# Reading a nanobody interface on a GCN5-related N-acetyltransferase

The target is a GCN5-related N-acetyltransferase from Bacilli: MISFRNISRKDISKVSNLRMLLLNNPNSHYGSNNVEELNTIQNAFCDWLKINIENTNINIVISMNDEGVLTSMGIGIIDNRAPIKGSLSGKVGWISSLIVHPDFQNNGLGKETLAHLIEWFSEKSVNKITLQSTEHGEKLYEKMGFNKSIENTFIKEC

The starting binder is a 119-residue nanobody: EVQLVESGGGLVQPGGSLTLSCAASGSNIILYDVAWYRQAPGKKRELVAGIIALGSTSYMDSVKGRFTISRDNAKNSVYLQMNSLRAEDTAVYYCAAENILRDKPLLYWGQGTLVTVSS

Modelled complex:
Amino acid sequence: MISFRNISRKDISKVSNLRMLLLNNPNSHYGSNNVEELNTIQNAFCDWLKINIENTNINIVISMNDEGVLTSMGIGIIDNRAPIKGSLSGKVGWISSLIVHPDFQNNGLGKETLAHLIEWFSEKSVNKITLQSTEHGEKLYEKMGFNKSIENTFIKEC
Amino acid sequence: EVQLVESGGGLVQPGGSLTLSCAASGSNIILYDVAWYRQAPGKKRELVAGIIALGSTSYMDSVKGRFTISRDNAKNSVYLQMNSLRAEDTAVYYCAAENILRDKPLLYWGQGTLVTVSS
Repeated sequence: MISFRNISRKDISKVSNLRMLLLNNPNSHYGSNNVEELNTIQNAFCDWLKINIENTNINIVISMNDEGVLTSMGIGIIDNRAPIKGSLSGKVGWISSLIVHPDFQNNGLGKETLAHLIEWFSEKSVNKITLQSTEHGEKLYEKMGFNKSIENTFIKEC
Repeated sequence: EVQLVESGGGLVQPGGSLTLSCAASGSNIILYDVAWYRQAPGKKRELVAGIIALGSTSYMDSVKGRFTISRDNAKNSVYLQMNSLRAEDTAVYYCAAENILRDKPLLYWGQGTLVTVSS
């Protein structure tokens, strides 16, 4: 049986370990194959979690099985931006780190985790939600009502 | 859950070498911190070497420089290379694994493999 809840301080280690599995993929633009860099990123993420567990503009949803194994995680973030069409409040949702445990993929955990984040955004009156998808996630997001942006993303590293 | 099977033990002369293997099944070893323990007759089981999921290693003082722990995630296995073996290394060697995503610590143990160092 899989249950969903918000992160607590006792979960920080498990959540950082699960995210690390995503980042320890040499084909992912989110991660690295350098052990020192991965460890630095994990420590920064743990510190970020400690600060943001009580941040009301951030929601971190996890799922657990009956054996106490972490099975999925998802992070929702509310940004405050200039008002635009569809978001007169200026609140825009961002979904980060939607990750399913490798042994529990294929049975709707990604969809259910995403649904919990979307429900939270709705409860916060956030009507525009954005994310950056890997190729593997595109079908899920399209099934959940997301549309590909027609505008390109530009990145400058200074 | 993960099942562990050790192999590679045997009789070896002092100064010799052996490679122990810990083959995992039922789960992906990348999800686990893994360690080798040993137990000599009449003694308590002791930690010999460990390798965490990110690859950092640790060793008990008496085996540093002689033993090397490694992992091969593609073969779902962990290895202990033992060089410059001494009589005091005689023991049953056990592989143990701890799931890095589990709430409560739980060690999964193999059955062990006997290493005898004798002239």

The target's site combines a helical surface, including D11, K14, N17, L18, M20 and L21, with strand residue M64 and two loops, E67 to L70 and H101 to D103. Numbering runs sequentially along each chain, without an antibody scheme, and each chain starts with a D103 of its own.

All structures and binding outcomes here are computer predictions, not measurements. Each mutant is built on, and compared with, the best design so far, called the current lead.

## Mutant 1: L101F

Q: What is the verdict on L101F?

A: Detrimental, by prediction. In CDR3, L101 rests against target N17, L18, L70 and H101 and shares a backbone hydrogen bond with L70. Phenylalanine leaves no reliable binding pose, which suggests that its larger, rigid ring fits this space poorly.

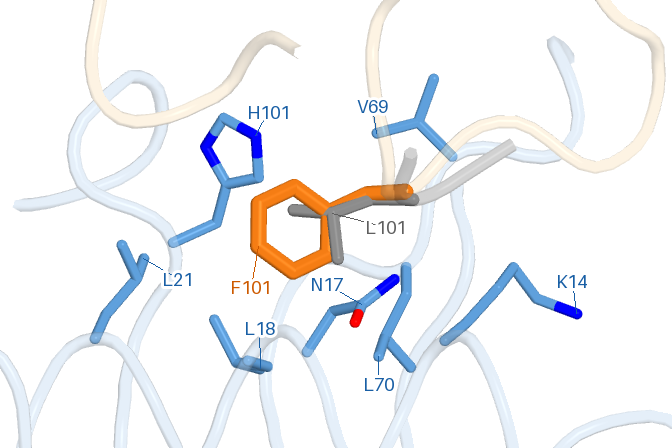
L101F, with the old side chain gray, the new one orange, and target residues including N17, L18, L70 and H101 blue. Here and below, any dashes link polar atoms that lie close in one sampled model; the description keeps to bonds found in a majority of the models.

## Mutant 2: L54F

Q: Is the L54F mutant predicted to bind more strongly than the current lead?

A: Yes, more strongly. Leucine at this CDR2 position touches target M20, while phenylalanine also reaches L21 and N24, so broader coverage may explain the gain. Binder L101 also picks up a contact with target K14. L54F is carried forward.

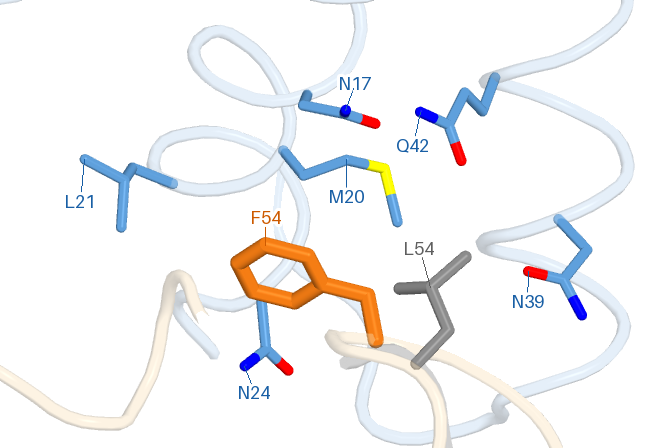
L54F beside target M20, L21 and N24.

## Mutant 3: G55E

Q: Is G55E expected to enhance or reduce affinity?

A: It is expected to reduce it. G55 in CDR2 only grazes target V35, and glutamate makes fuller contact. However, binder S27 loses its hydrogen bond to target D103, and binder L101 loses contact with target K14. The added side chain may shift the whole nanobody slightly, and it is dropped.

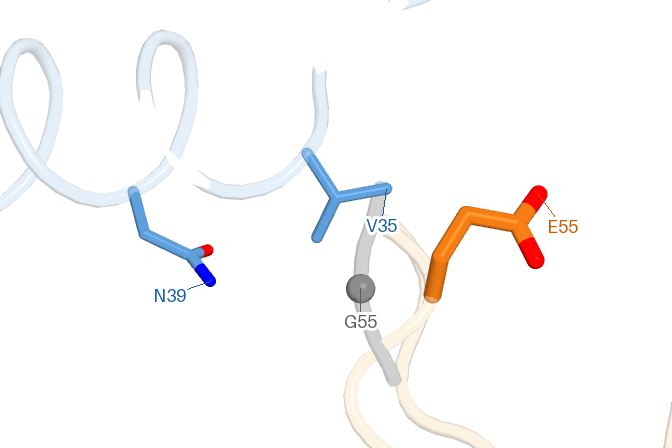
G55E with target V35 and N39.

## Mutant 4: S27Y/L101I

Q: How does S27Y/L101I rate as a change to binding?

A: Very harmful, the prediction says. In the current lead, S27 of CDR1 hydrogen-bonds to target D103, and binder L101 nestles among target K14, N17, L18, L70 and H101. The double mutant cannot be placed with confidence. Tyrosine's bulk or isoleucine's branching near the backbone could be responsible, but their effects cannot be separated.

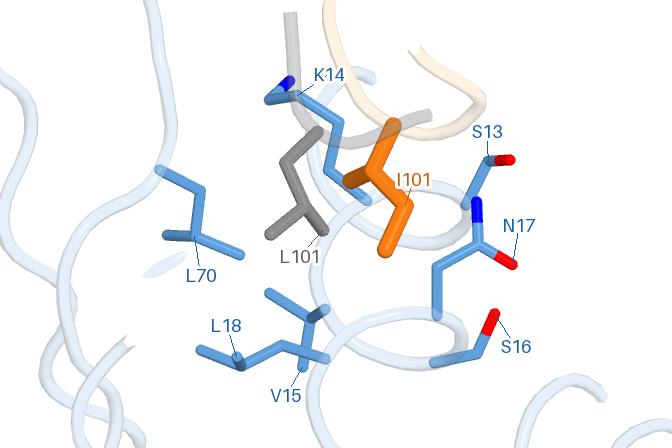
L101I, laid onto the earlier design's pose, near target K14, N17, L18 and L70.

## Mutant 5: R102D

Q: What is the verdict on R102D?

A: Predicted to be strongly detrimental. R102 in CDR3 lies against target V69, and with aspartate the pose becomes uncertain. That target loop also carries E67, so exchanging a long positive side chain for a short negative one may introduce repulsion.

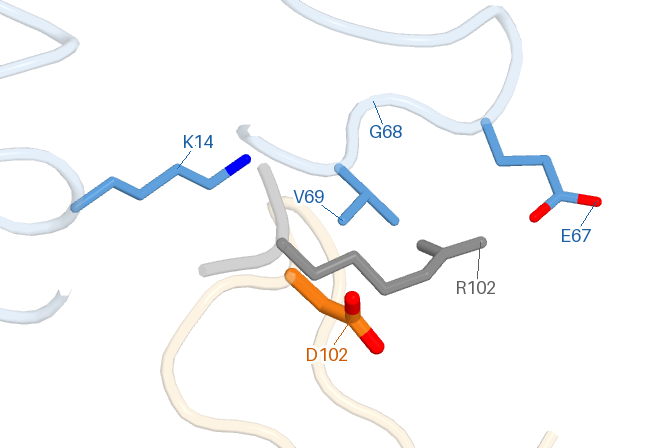
R102D beside target K14, E67, G68 and V69.

## Mutant 6: N28S

Q: Is the N28S mutant a stronger predicted binder than the current lead?

A: No, about equivalent. N28 in CDR1 makes two hydrogen bonds to target D103, and serine keeps only the one involving backbone. The other apparently contributes little. The current lead retains N28.

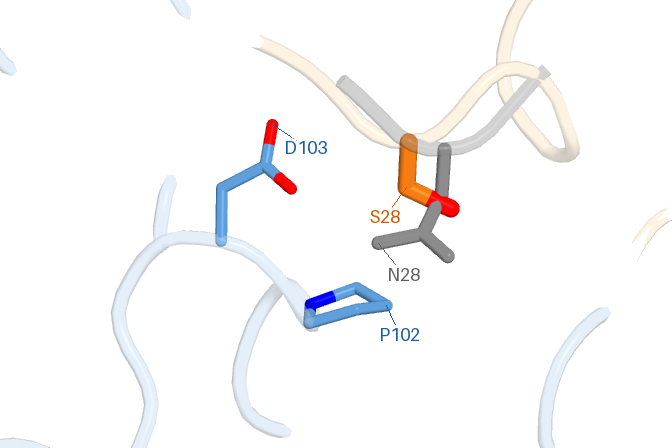
N28S next to target P102 and D103.

## Mutant 7: F54G

Q: Should we expect F54G to enhance or reduce affinity?

A: A reduction is expected. Glycine removes the ring that covers target M20, L21 and N24, and no dependable pose remains. Phenylalanine now outranks both smaller residues tried here, consistent with this patch rewarding hydrophobic cover.

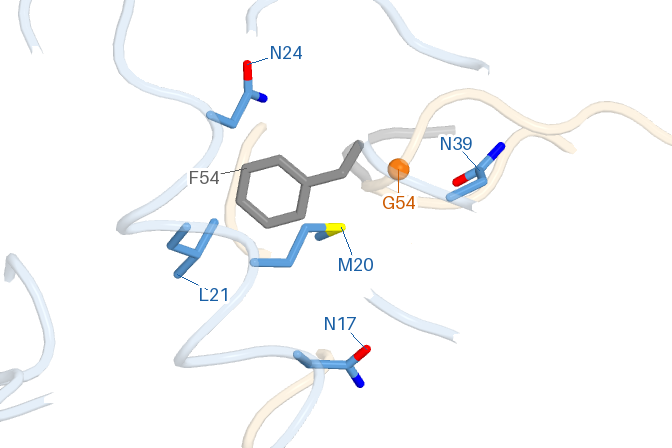
F54G facing target M20, L21 and N24.

## Mutant 8: N99W

Q: How does N99W rate for binding?

A: Very harmful, as modelled. N99 in CDR3 only brushes target V69, yet tryptophan leaves the complex without a convincing arrangement. A light contact need not mean spare room: the large ring may crowd the target loop or reshape CDR3.

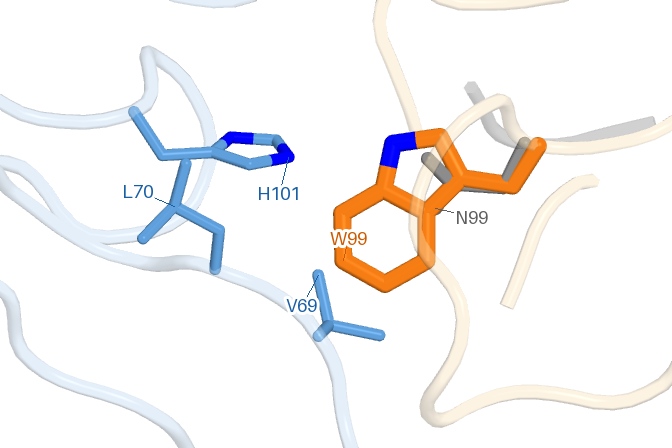
N99W, overlaid on the earlier design's pose, with target V69, L70 and H101.

## Mutant 9: D103E

Q: What is the verdict on the binder's D103E?

A: Neutral, by prediction. At this CDR3 position, both acids touch target K14 and share a backbone hydrogen bond with G68. Glutamate trades a salt bridge to target K14 for one to K10 and remains near the negative D11. The exchange seems to balance out, and the current lead keeps aspartate.

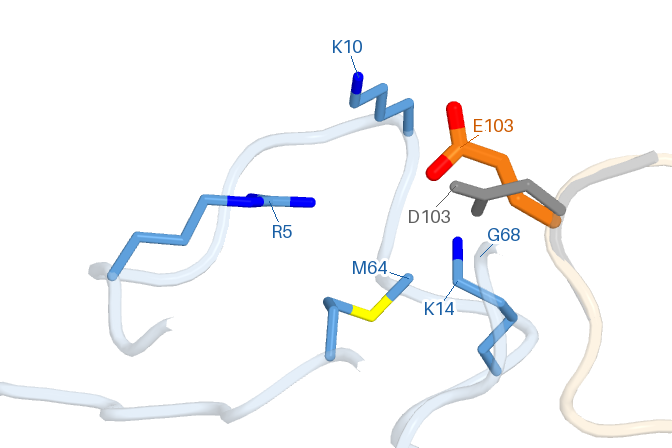
Binder D103E among target K10, K14, M64 and G68.

## Mutant 10: L31V

Q: Is the L31V mutant modelled as a stronger binder than the current lead?

A: Yes, stronger. L31 in CDR1 touches target L21, H101 and P102, and valine keeps just the last two. Binder L101 also loses its contact with target K14. These losses do not explain the improvement. L31V joins L54F in the current lead.

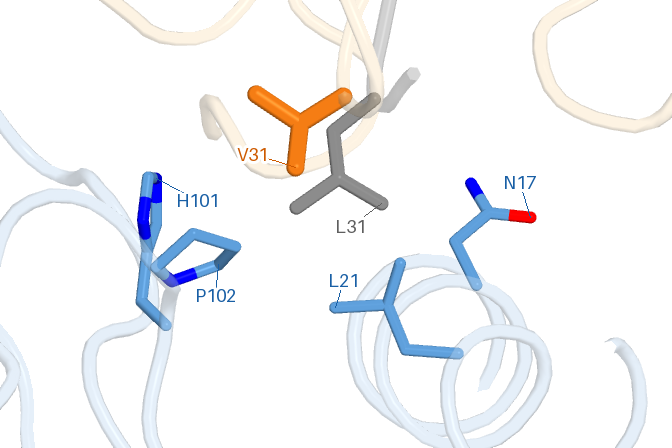
L31V near target L21, H101 and P102.

## Mutant 11: N99F

Q: Is N99F expected to raise or lower affinity?

A: It is expected to lower it sharply. Asparagine's glancing contact with target V69 again gives way to an unresolved pose. Two aromatic substitutions now fare alike, strengthening the inference that binder position 99 has little room or needs asparagine to shape its loop.

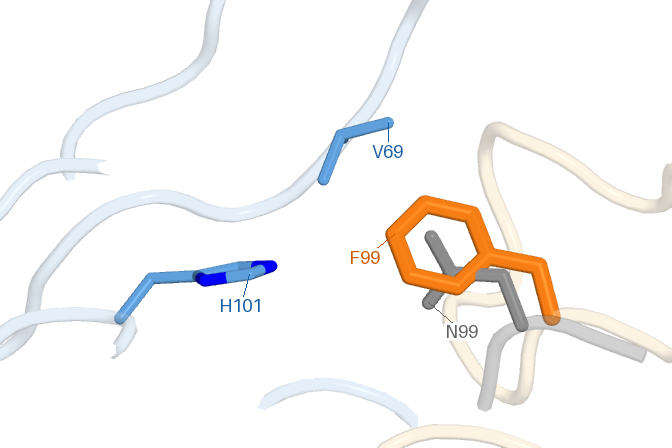
N99F, set onto the earlier design's pose, beside target V69 and H101.

## Mutant 12: V31I

Q: How does V31I rate as a change to binding?

A: Most likely neutral, by prediction. Isoleucine meets target H101 and P102 just as valine does. Both branch close to the backbone, unlike leucine, and that shared shape may suit this spot. V31 stays.

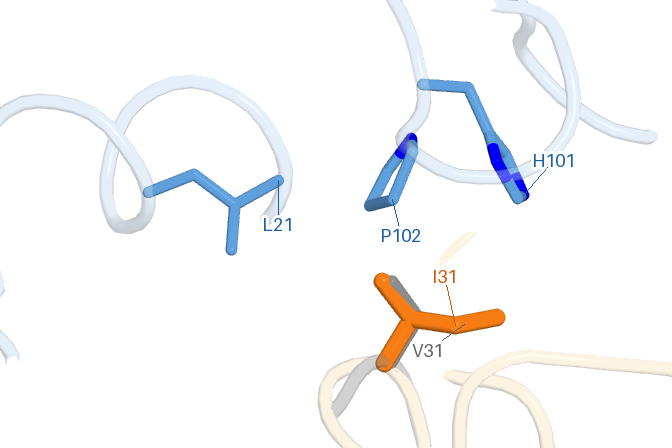
V31I with target L21, H101 and P102.

## Mutant 13: R102N

Q: What is the verdict on R102N?

A: Predicted to be detrimental. Asparagine still lies against target V69, so the contacts alone offer no explanation. Charge might: positive arginine ranks best, neutral asparagine costs something, and negative aspartate costs much more, a pattern that fits the nearby target E67.

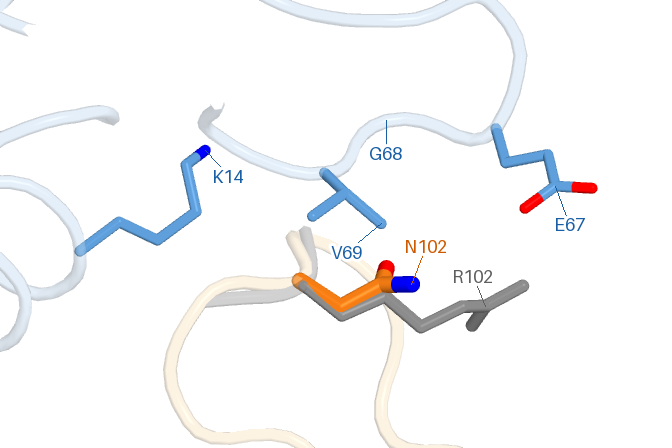
R102N alongside target E67, G68 and V69.

## Mutant 14: F54L/D103Y

Q: Is the F54L/D103Y mutant predicted to bind more strongly than the current lead?

A: Yes, more strongly. Binder L54 keeps target M20 but gives up L21 and N24. Binder Y103 loses the salt bridge to target K14 while still lying against it, and preserves the backbone bond to G68. It also adds packing with target D11 and M64, and replaces the like-charge pairing at D11 with a hydrogen bond.

Since leucine ranks below phenylalanine in mutant 2, tyrosine is the likelier source of the gain, but D103Y is not tested alone. Both substitutions are carried forward.

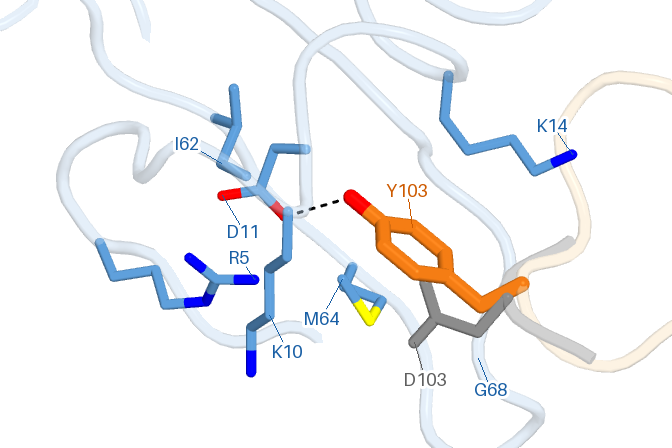
Binder D103Y among target D11, K14, M64 and G68.

## Mutant 15: I100Q

Q: Is I100Q expected to enhance or reduce affinity?

A: It is expected to enhance it. This CDR3 position keeps its backbone hydrogen bond to target N17 but stops packing against it. Elsewhere, binder A53 gains contact with target L21 and binder R102 gains a backbone hydrogen bond to target K14, while binder L101 loses packing with target L70. The benefit may come from a small resettling of the interface. I100Q enters the current lead.

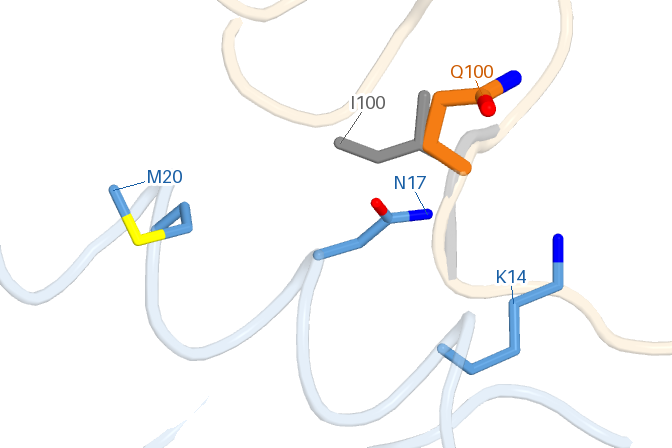
I100Q beside target K14, N17 and M20.

## Mutant 16: Y103K

Q: How does Y103K rate for binding?

A: Very harmful, according to the prediction. Binder Y103 engages target D11, K14, M64 and G68, whereas lysine yields no trustworthy pose. Although lysine could pair with D11, it lacks the ring and may be repelled by target R5, K10 and K14. Tyrosine stays.

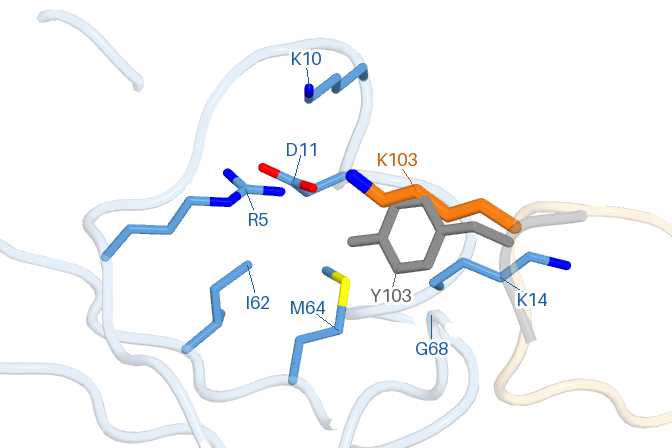
Y103K, laid onto the earlier design's pose, among target R5, K10, D11, K14 and M64.

## What this target wants from a binder

The best design is mutant 15, which differs from the start by L31V/I100Q/D103Y, with position 54 back to leucine. It is predicted to bind far better than the start, through a confidently modelled interface.

Its sequence is: EVQLVESGGGLVQPGGSLTLSCAASGSNIIVYDVAWYRQAPGKKRELVAGIIALGSTSYMDSVKGRFTISRDNAKNSVYLQMNSLRAEDTAVYYCAAENQLRYKPLLYWGQGTLVTVSS

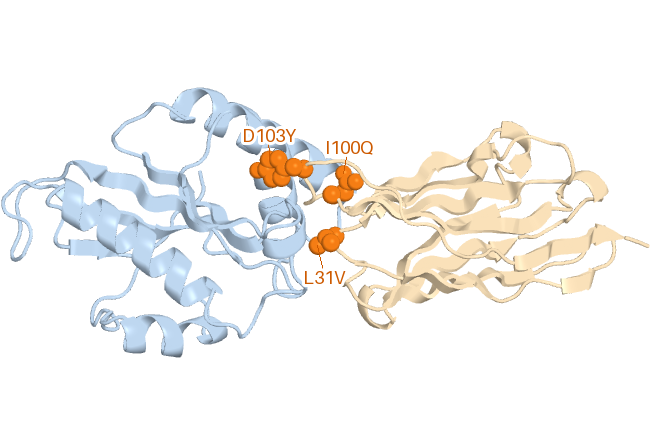
The whole final complex, with the target pale blue, the binder pale orange, and the side chains of L31V/I100Q/D103Y as orange spheres.

The predictions favor an interface carried by CDR3, whose backbone bonds to target G68 and L70. They prefer leucine at binder position 101, against target N17, L18 and H101, and arginine at binder 102, over target V69. The best design adds a polar glutamine at binder 100 and, at binder 103, a tyrosine that both packs and hydrogen-bonds with target D11.

Around that core, they favor valine or isoleucine at binder 31, against target H101 and P102, and a sizeable hydrophobic residue at binder 54, over target M20 and L21. The binder's polar S27 and N28 hold target D103, and serine is tolerated at 28.

In the binder, the predictions argue against aromatic rings at 99, phenylalanine at 101, aspartate or asparagine at 102, lysine at 103, glycine at 54, glutamate at 55 and the S27Y/L101I pair.